Student: An arginine stands out near the end of a strand in this site on the universal stress protein from Thalassoglobus.

The target sequence is: MVNLKRILFPTDFSECAEAAAVYASDLASRYDAELQVLHVIHDVSLDVPDFGMGLAFPGYLENLPQRRKEISSAVKQSLELLISQFPEGLKAVDSHMKFGNPISEILEFVETQDIDLIVMGTHGRTGFSHAILGSVAERVLRHAQCPVLTIRGDQTDGTTPDKNTDDVTSD

The starting minibinder is: QRPPIEFVELYVRDPNNEPRALFRVEDLEDGGDPLKVVPSPFDPDVDPDLLKLLFDIFELVLERFEEAQ

Folding the sequences together gives this model.
């Protein structure tokens, strides 16, 4: 029988991710699985090659190590708070933070850590309620080689007229 | 103080290695069936242990969704 041994829960600390955390922790508890919590700090400046000139932005490269320390400290605190809200009795909960592209880091984590299931929100902090999936979730679904459970929370205050627009245009 | 949930979907790879939503659970205002099951893309040769795992995940999702009501 295939057991659910390792669950990846990528989070950006959004309400959508918070809704997904409930499912991730419940599954981990029910199957006595390891719960791997991952936050990827997306800094697009890390994707720019340095061809010996550096990025000619005043103070950017000089402050990068301190900025990373400050961000890492805040992320560590947020991860500790999130995990403190999980039910007691989980077999193993590990948290990870990485700098990079969220899509690439999630997919690499799945392959290198033998993840059996991804549990994630459909949208992040900047997701639009009109889209079916946020860009990270869509790309993860396209490429991940394990099942993916997606949870869509209501990120809007329920004021979007586009849901009603479908009613108007459907006939 | 639980976050509101619009729906939950489980995605799997079909035999052509394309992502497919296997099921979707949502709260329908008209009292309709909260479950929308997509016709299975699976070949008869799919691993029955995988199918059991997917079914077990589906049952947990339904239980959790009903508890949130």
């Amino acid at each position: 029988m295939v057991n659910l041994k390792r669950i990846l829960f990528p989070t950006d600390f959004s309400e959508c991710a918070e809704a997904a955390a409930v499912y991730a922790s419940d599954l981990a508890s029910r199957y006595d699985a390891e719960l791997q919590v991952l936050h990827v700090i997306h800094d697009v400046s890390l994707d720019v090659p340095d061809f010996g000139m550096g990025l000619a932005f005043p103070g950017y490269l000089e402050n990068l190590p301190q900025r990373r320390k400050e961000i890492s400290s805040a992320v560590k605190q947020s991860l500790e708070l999130l995990i403190s809200q999980f039910p007691e009795g989980l077999k193993a909960v590990d948290s990870h933070m990485k700098f990079g592209n969220p899509i690439s880091e999630i997919l690499e984590f799945v392959e290198t850590q033998d993840i059996d299931l991804i549990v994630m929100g459909t949208h992040g902090r900047t997701g639009f309620s009109h889209a079916i999936l946020g860009s990270v979730a869509e790309r993860v679904l396209r490429h991940a080689q394990c099942p993916v459970l997606t949870i869509r929370g209501d990120q809007t205050d329920g004021t979007t007229p586009d849901k009603n627009t479908d009613d108007v245009t459907s006939d | 103080q639980r976050p509101p949930i619009e729906f939950v979907e489980l995605y799997v790879r079909d035999p052509n290695n394309e992502p497919r939503a296997l099921f979707r659970v949502e709260d329908l205002e008209d009292g309709g069936d909260p479950l929308k099951v997509v016709p299975s893309p699976f070949d008869p040769d799919v691993d029955p242990d995988l199918l059991k795992l997917l079914f077990d995940i589906f049952e947990l999702v339904l239980e959790r969704f009903e508890e949130a009501q």

How do they meet?

Tutor: Every structure and binding effect here comes from evaluating computer-modelled interfaces, with nothing measured. That arginine is target Arg152. The binder's first strand pairs with the target strand running from Val148 to Arg152, while its helix lies against target Tyr23, Leu27, Arg30 and Tyr31. We compare each candidate with the reference, the best design so far.

Student: What does E6D+N17V+L50Q do?

Tutor: It is expected to hurt. The shorter Asp6 keeps the binder's salt bridge to target Arg152 but approaches target Asp154, which may repel it. Binder positions 17 and 50 have little contact before or after, and binder Arg13 loses hydrogen bonds. No single mutation can be blamed.

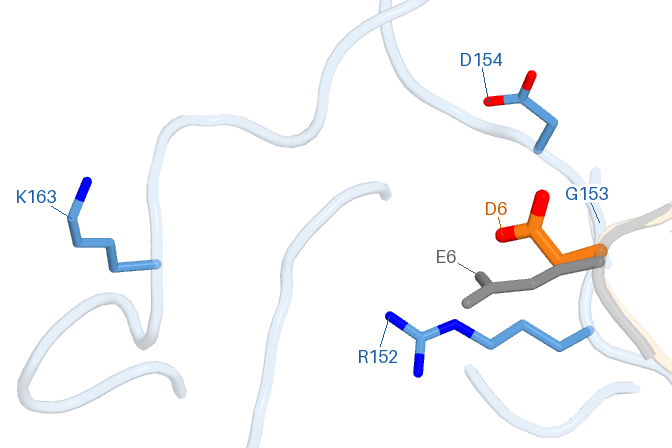
E6D is shown with the old side chain gray, the new one orange, and target Arg152, Gly153, Asp154 and Lys163 blue. Here and below, any dashes link polar atoms that lie close in one sampled model; the discussion ignores those that don't recur across predictions.

Student: And P3R+F7E+D56H?

Tutor: It comes out far ahead in the prediction and becomes the reference. On the binder strand, Glu7 keeps phenylalanine's backbone pairing with target Arg152 and adds a salt bridge. On the helix, His56 hydrogen-bonds to target Tyr31, where aspartate only rested. Loop position 3 moves from target Glu18 and Ala19 to Asp154. These polar matches plausibly help, but their shares are unknown.

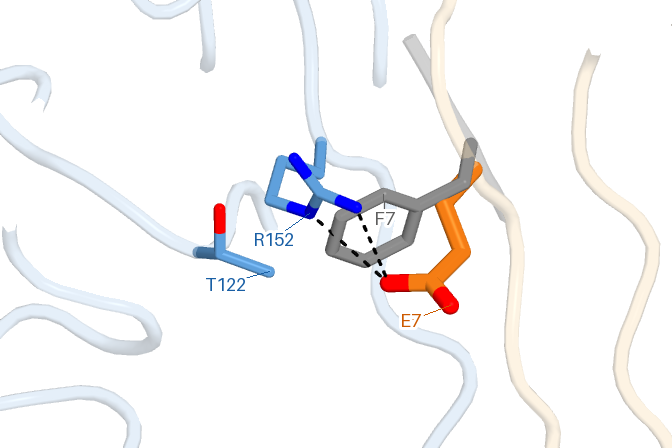
F7E is shown with target Thr122 and Arg152.

Student: What about R2K+E6R+L53F?

Tutor: It is predicted to destabilize the complex greatly. Binder position 6 switches its salt bridge from target Arg152 to Asp154, and position 2 loses a faint contact. The bulkier Phe53 reaches target Leu27 and Leu117 while its helix neighbours Ile57 and Phe58 lose contacts, so crowding is one possible cause.

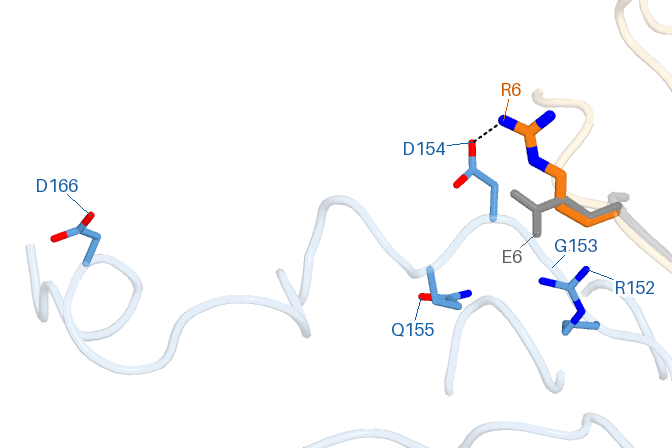
E6R is shown with target Arg152, Gly153, Asp154, Gln155 and Asp166.

Student: How does L60M fare?

Tutor: It falls far behind in the prediction. Leucine on the binder helix sits against target Leu27, Arg30 and Tyr31; methionine gives up Tyr31 for Tyr23 and Asp26. A longer, more flexible chain may fit this patch less snugly.

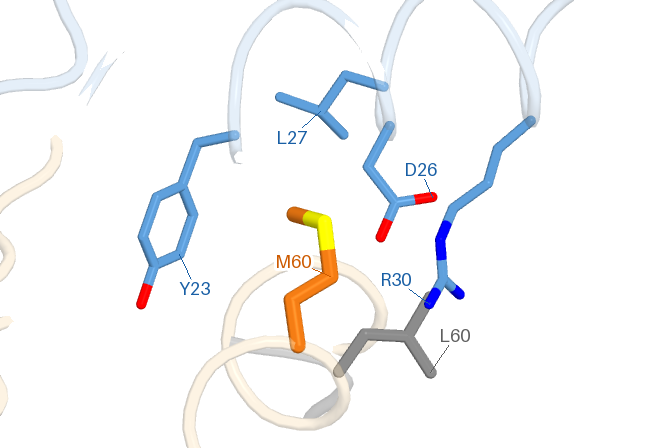
L60M is shown with target Tyr23, Asp26, Leu27 and Arg30, the old binder overlaid on the new pose.

Student: What happens with V8G+E9D+I57L?

Tutor: It is expected to hurt badly, though no reliable arrangement emerges to show the new contacts. Binder Val8 had covered target Tyr23, Leu149 and Ile151, binder Glu9 paired with target Thr150, and binder Ile57 met target Leu4, Leu27 and Tyr31. Glycine removes a hydrophobic side chain and loosens strands, making it a suspect.

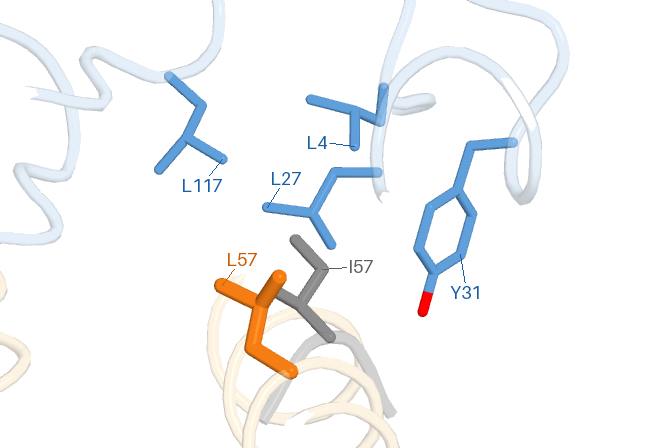
I57L is shown with target Leu4, Leu27, Tyr31 and Leu117.

Student: And R3E+D47R+D49N?

Tutor: It comes out behind in the prediction. Binder position 3 loses contact with target Asp154, perhaps because both are now acidic. Binder position 47 stops grazing target Val2, while Asn49 settles against it. The whole binder also shifts, which blurs the cause.

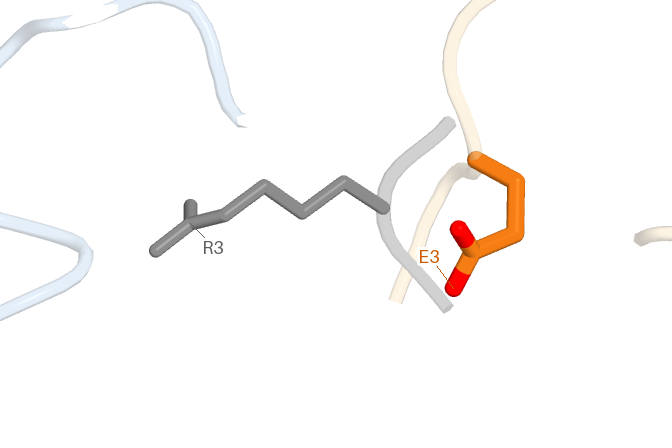
R3E is shown with the old binder overlaid on the new pose and no target residue near enough to draw.

Student: What does L60I do?

Tutor: It is predicted to stabilize the complex, and it joins the reference. Isoleucine touches target Leu27, Arg30 and Tyr31 just as leucine did, so its compact, differently branched shape may simply fit better. Elsewhere, binder Phe23 gains target Leu149, and binder Glu6 trades backbone pairing with target Arg152 for a hydrogen bond to target Tyr23.

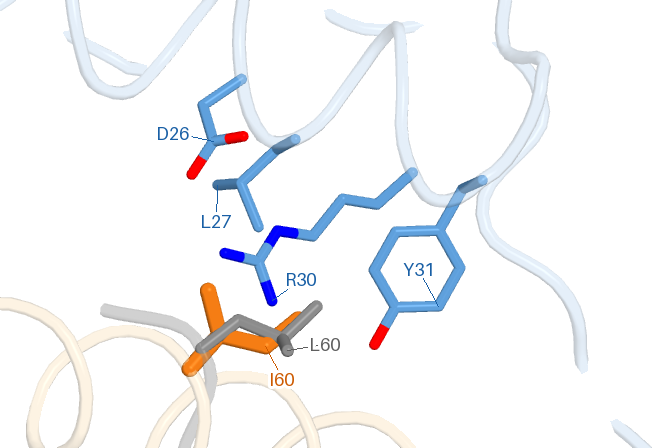
L60I is shown with target Asp26, Leu27, Arg30 and Tyr31.

Student: How about E9L+Y11F+D49A?

Tutor: It is expected to hurt a great deal. Binder positions 9 and 11 keep their strand pairing, and Phe11 still covers target Leu141 and Thr150 without the hydroxyl. Binder Ala49 only brushes target Val2, which aspartate leaned on. These modest differences hardly explain the loss.

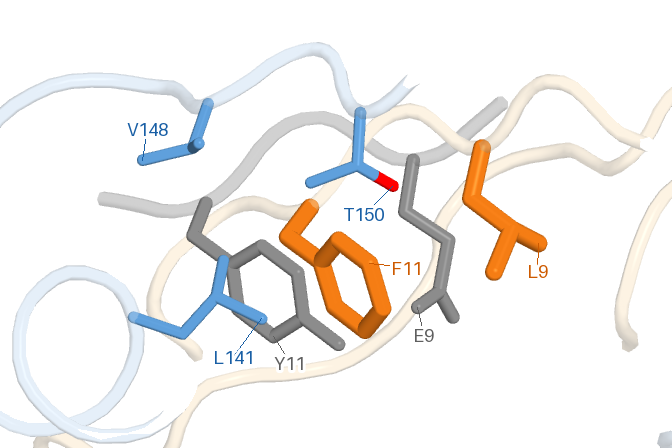
Y11F and E9L are shown with target Leu141, Val148 and Thr150.

Student: And E9L alone?

Tutor: It is predicted to destabilize the complex strongly. Backbone pairing with target Thr150 survives, so the local contacts offer no explanation. Farther off, contacts rearrange: binder Glu6 releases target Tyr23, and binder Phe23 leaves target Leu149. This mutation could suffice to explain the previous candidate.

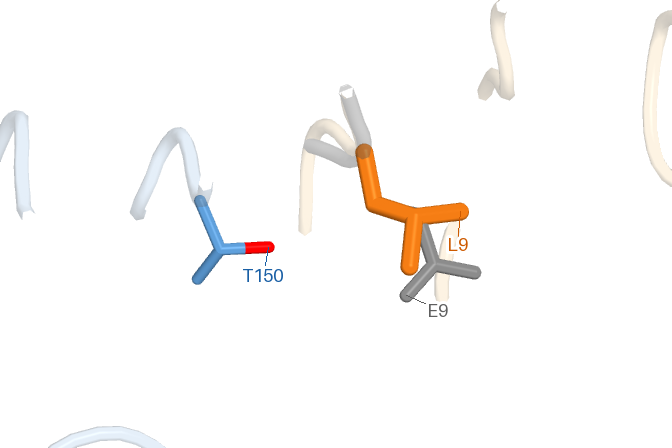
E9L is shown with target Thr150.

Student: What about L10Y?

Tutor: It lands far behind in the prediction, with no trustworthy placement of the binder. The strand's leucine had rested on target Leu149. A larger ring with a polar tip may not fit that hydrophobic spot, though this is uncertain.

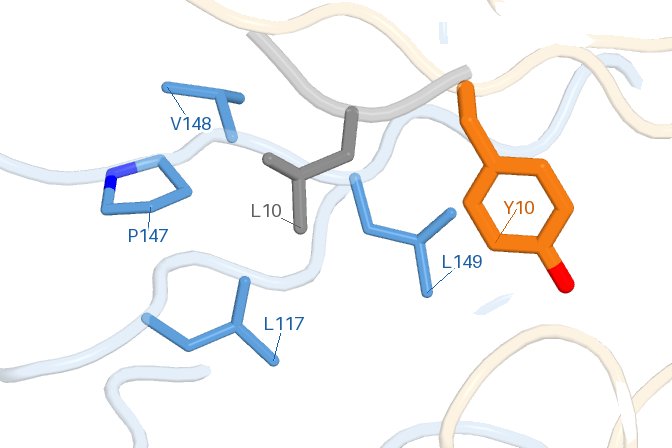
L10Y is shown with target Leu117, Pro147, Val148 and Leu149.

Student: How does E63R fare?

Tutor: It is expected to hurt severely. Glutamate on the binder helix forms a salt bridge with target Arg30, whereas arginine puts positive charge beside positive charge. Swapping attraction for repulsion is the likely reason.

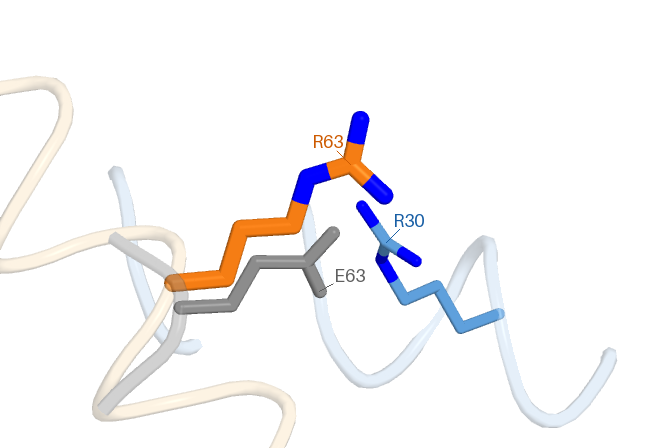
E63R is shown with target Arg30.

Student: And E18D+P19A+L50K?

Tutor: It is predicted to destabilize the complex. On the binder's second strand, Ala19 keeps target Leu141 but loses proline's contact with target Arg142. Binder position 18 stays off the interface and position 50 at its fringe. The hydrogen bond from binder His56 to target Tyr31 also disappears, and either loss might contribute.

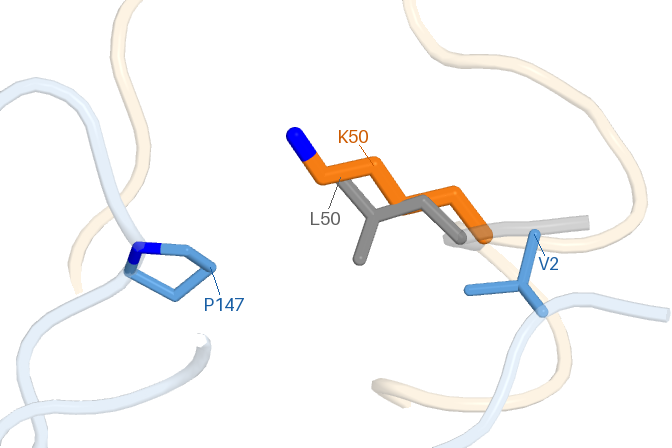
L50K is shown with target Val2 and Pro147.

Student: What happens with E9L+R24H+V61F?

Tutor: It comes out far behind in the prediction. Binder Leu9 still pairs with target Thr150, position 24 makes no lasting contact either way, and Phe61 meets target Tyr23 as valine did. Since E9L is costly alone, its companions cannot be judged.

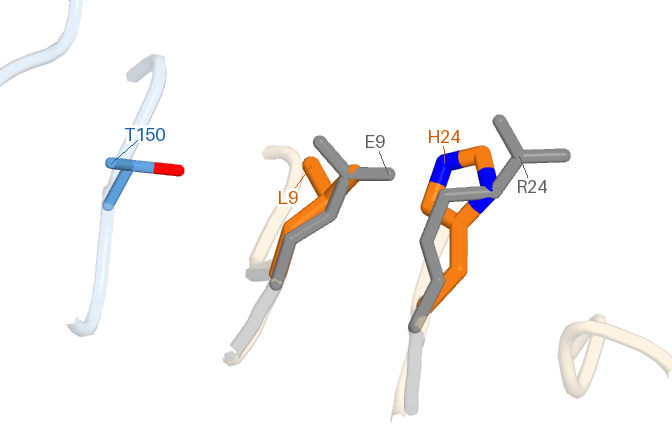
E9L and R24H are shown with target Thr150.

Student: And P4V+E9L+E63R?

Tutor: It is expected to hurt greatly. Binder Val4 gains a backbone hydrogen bond to target Asp154, which proline merely touched, and Leu9 keeps its pairing. But binder Arg63 again faces target Arg30 in place of a salt bridge. E9L and E63R, each damaging alone, probably dominate.

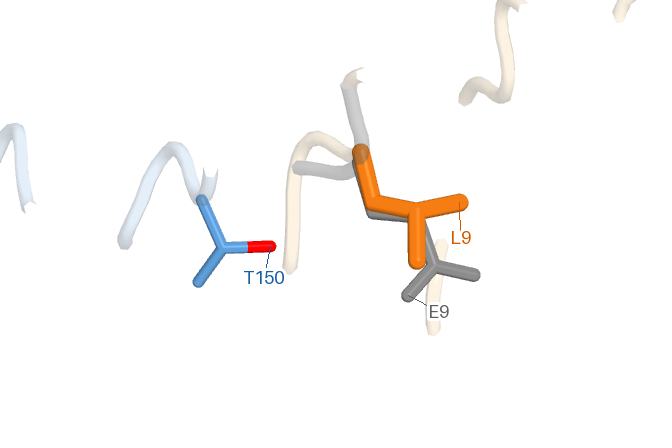
E9L is shown beside target Thr150.

Student: What does V8F+L54E+E63D do?

Tutor: It is predicted to destabilize the complex sharply. Binder Phe8 keeps target Leu149 but loses valine's contacts with target Tyr23 and Ile151. Binder Glu54 leaves target Pro147, where leucine had rested. Because binder Asp63 retains the bridge to target Arg30, lost hydrophobic packing seems the likelier cause.

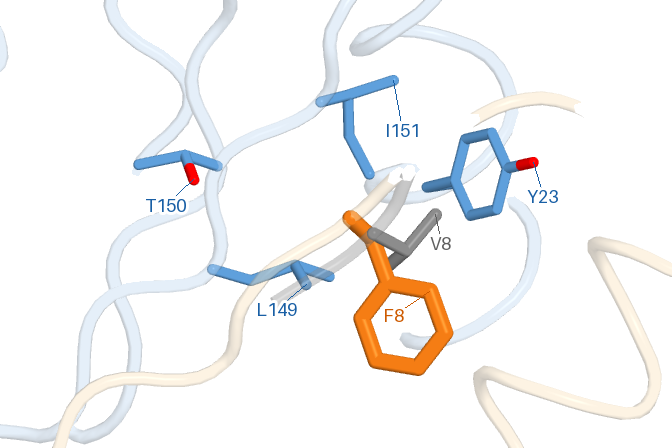
V8F is shown with target Tyr23, Leu149, Thr150 and Ile151.

Student: How about H56F?

Tutor: It trails far behind in the prediction. Phenylalanine lies against target Arg30 and Tyr31 but cannot make histidine's hydrogen bond to that tyrosine, and nearby helix contacts rearrange. This suggests that the ring's polar nitrogens matter.

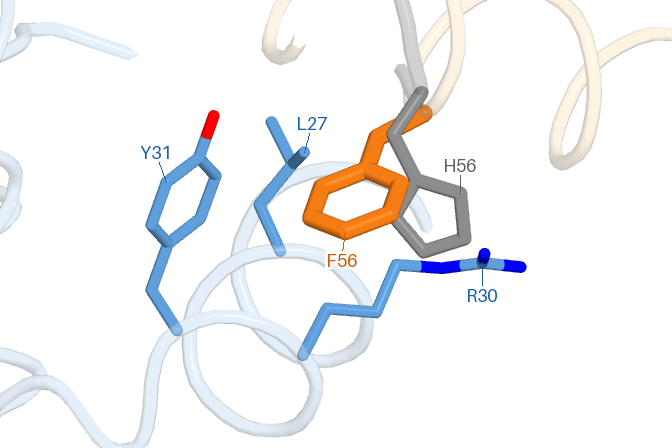
H56F is shown with target Leu27, Arg30 and Tyr31, the old binder overlaid on the new pose.

Student: And E6P+R13H+F23M?

Tutor: It is expected to hurt heavily. Binder Arg13 hydrogen-bonds to the backbone of target Leu141, Arg142 and Ala144, while the shorter histidine reaches only Ala144. Binder Pro6 loses the hydrogen bond to target Tyr23, and binder Met23 loses target Leu149. Any of these could matter.

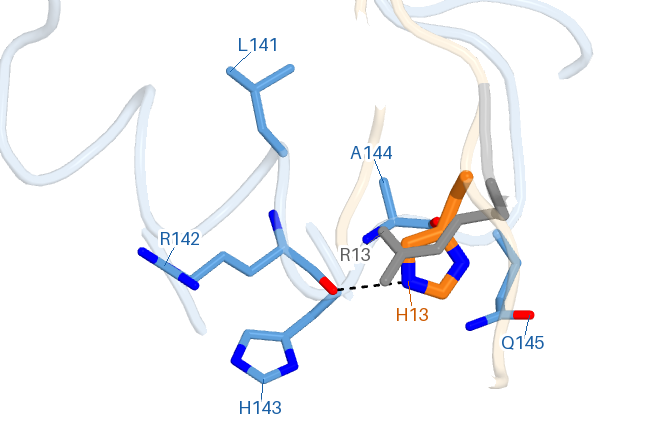
R13H is shown with target Leu141, Arg142, His143, Ala144 and Gln145.

Student: What about P19F?

Tutor: It is predicted to destabilize the complex greatly. Proline touches target Leu141 and Arg142, whereas phenylalanine, like alanine earlier, keeps only Leu141. With both a smaller and a larger replacement losing that contact, proline's shape may matter more than bulk.

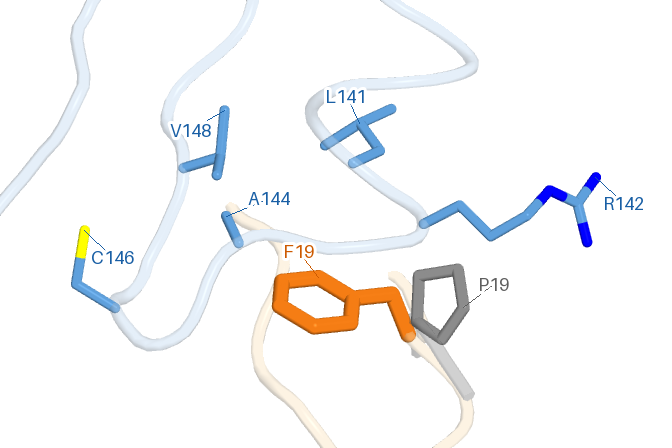
P19F is shown with target Leu141, Arg142, Ala144, Cys146 and Val148.

Student: Which design is best overall?

Tutor: The one carrying P3R+F7E+D56H+L60I, which comes out far ahead of the start in the prediction and has a confidently modelled interface.

Its sequence is: QRRPIEEVELYVRDPNNEPRALFRVEDLEDGGDPLKVVPSPFDPDVDPDLLKLLFHIFEIVLERFEEAQ

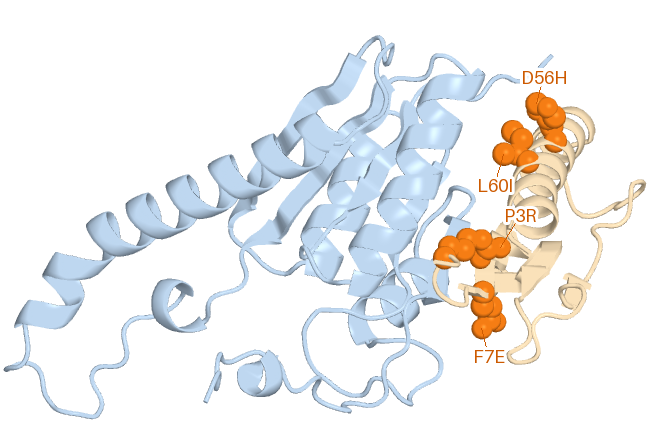
The whole final complex is shown with the target pale blue, the binder pale orange, and side chains that differ from the start as orange spheres.

Student: So what does this target want from a binder?

Tutor: The predictions favor a strand paired along target Val148 to Arg152, carrying moderately sized hydrophobic side chains at binder Val8 and Leu10, with binder Tyr11 over target Leu141. They prefer glutamate to leucine at binder position 9, for unclear reasons. Binder Glu7 near target Arg152 and the long Arg13 reaching the target backbone also look useful, though both are judged only in combinations. On the second strand, proline suits position 19.

On the binder helix, they favor hydrogen-bonding His56 at target Tyr31, compact Ile60 against target Leu27, and acidic Glu63 facing target Arg30, with binder Leu53, Leu54, Ile57 and Val61 supplying hydrophobic contact. They argue against aromatic bulk at binder positions 10 and 19, phenylalanine at 56, methionine at 60 and positive charge at 63, and less certainly against shrinking or enlarging Val8.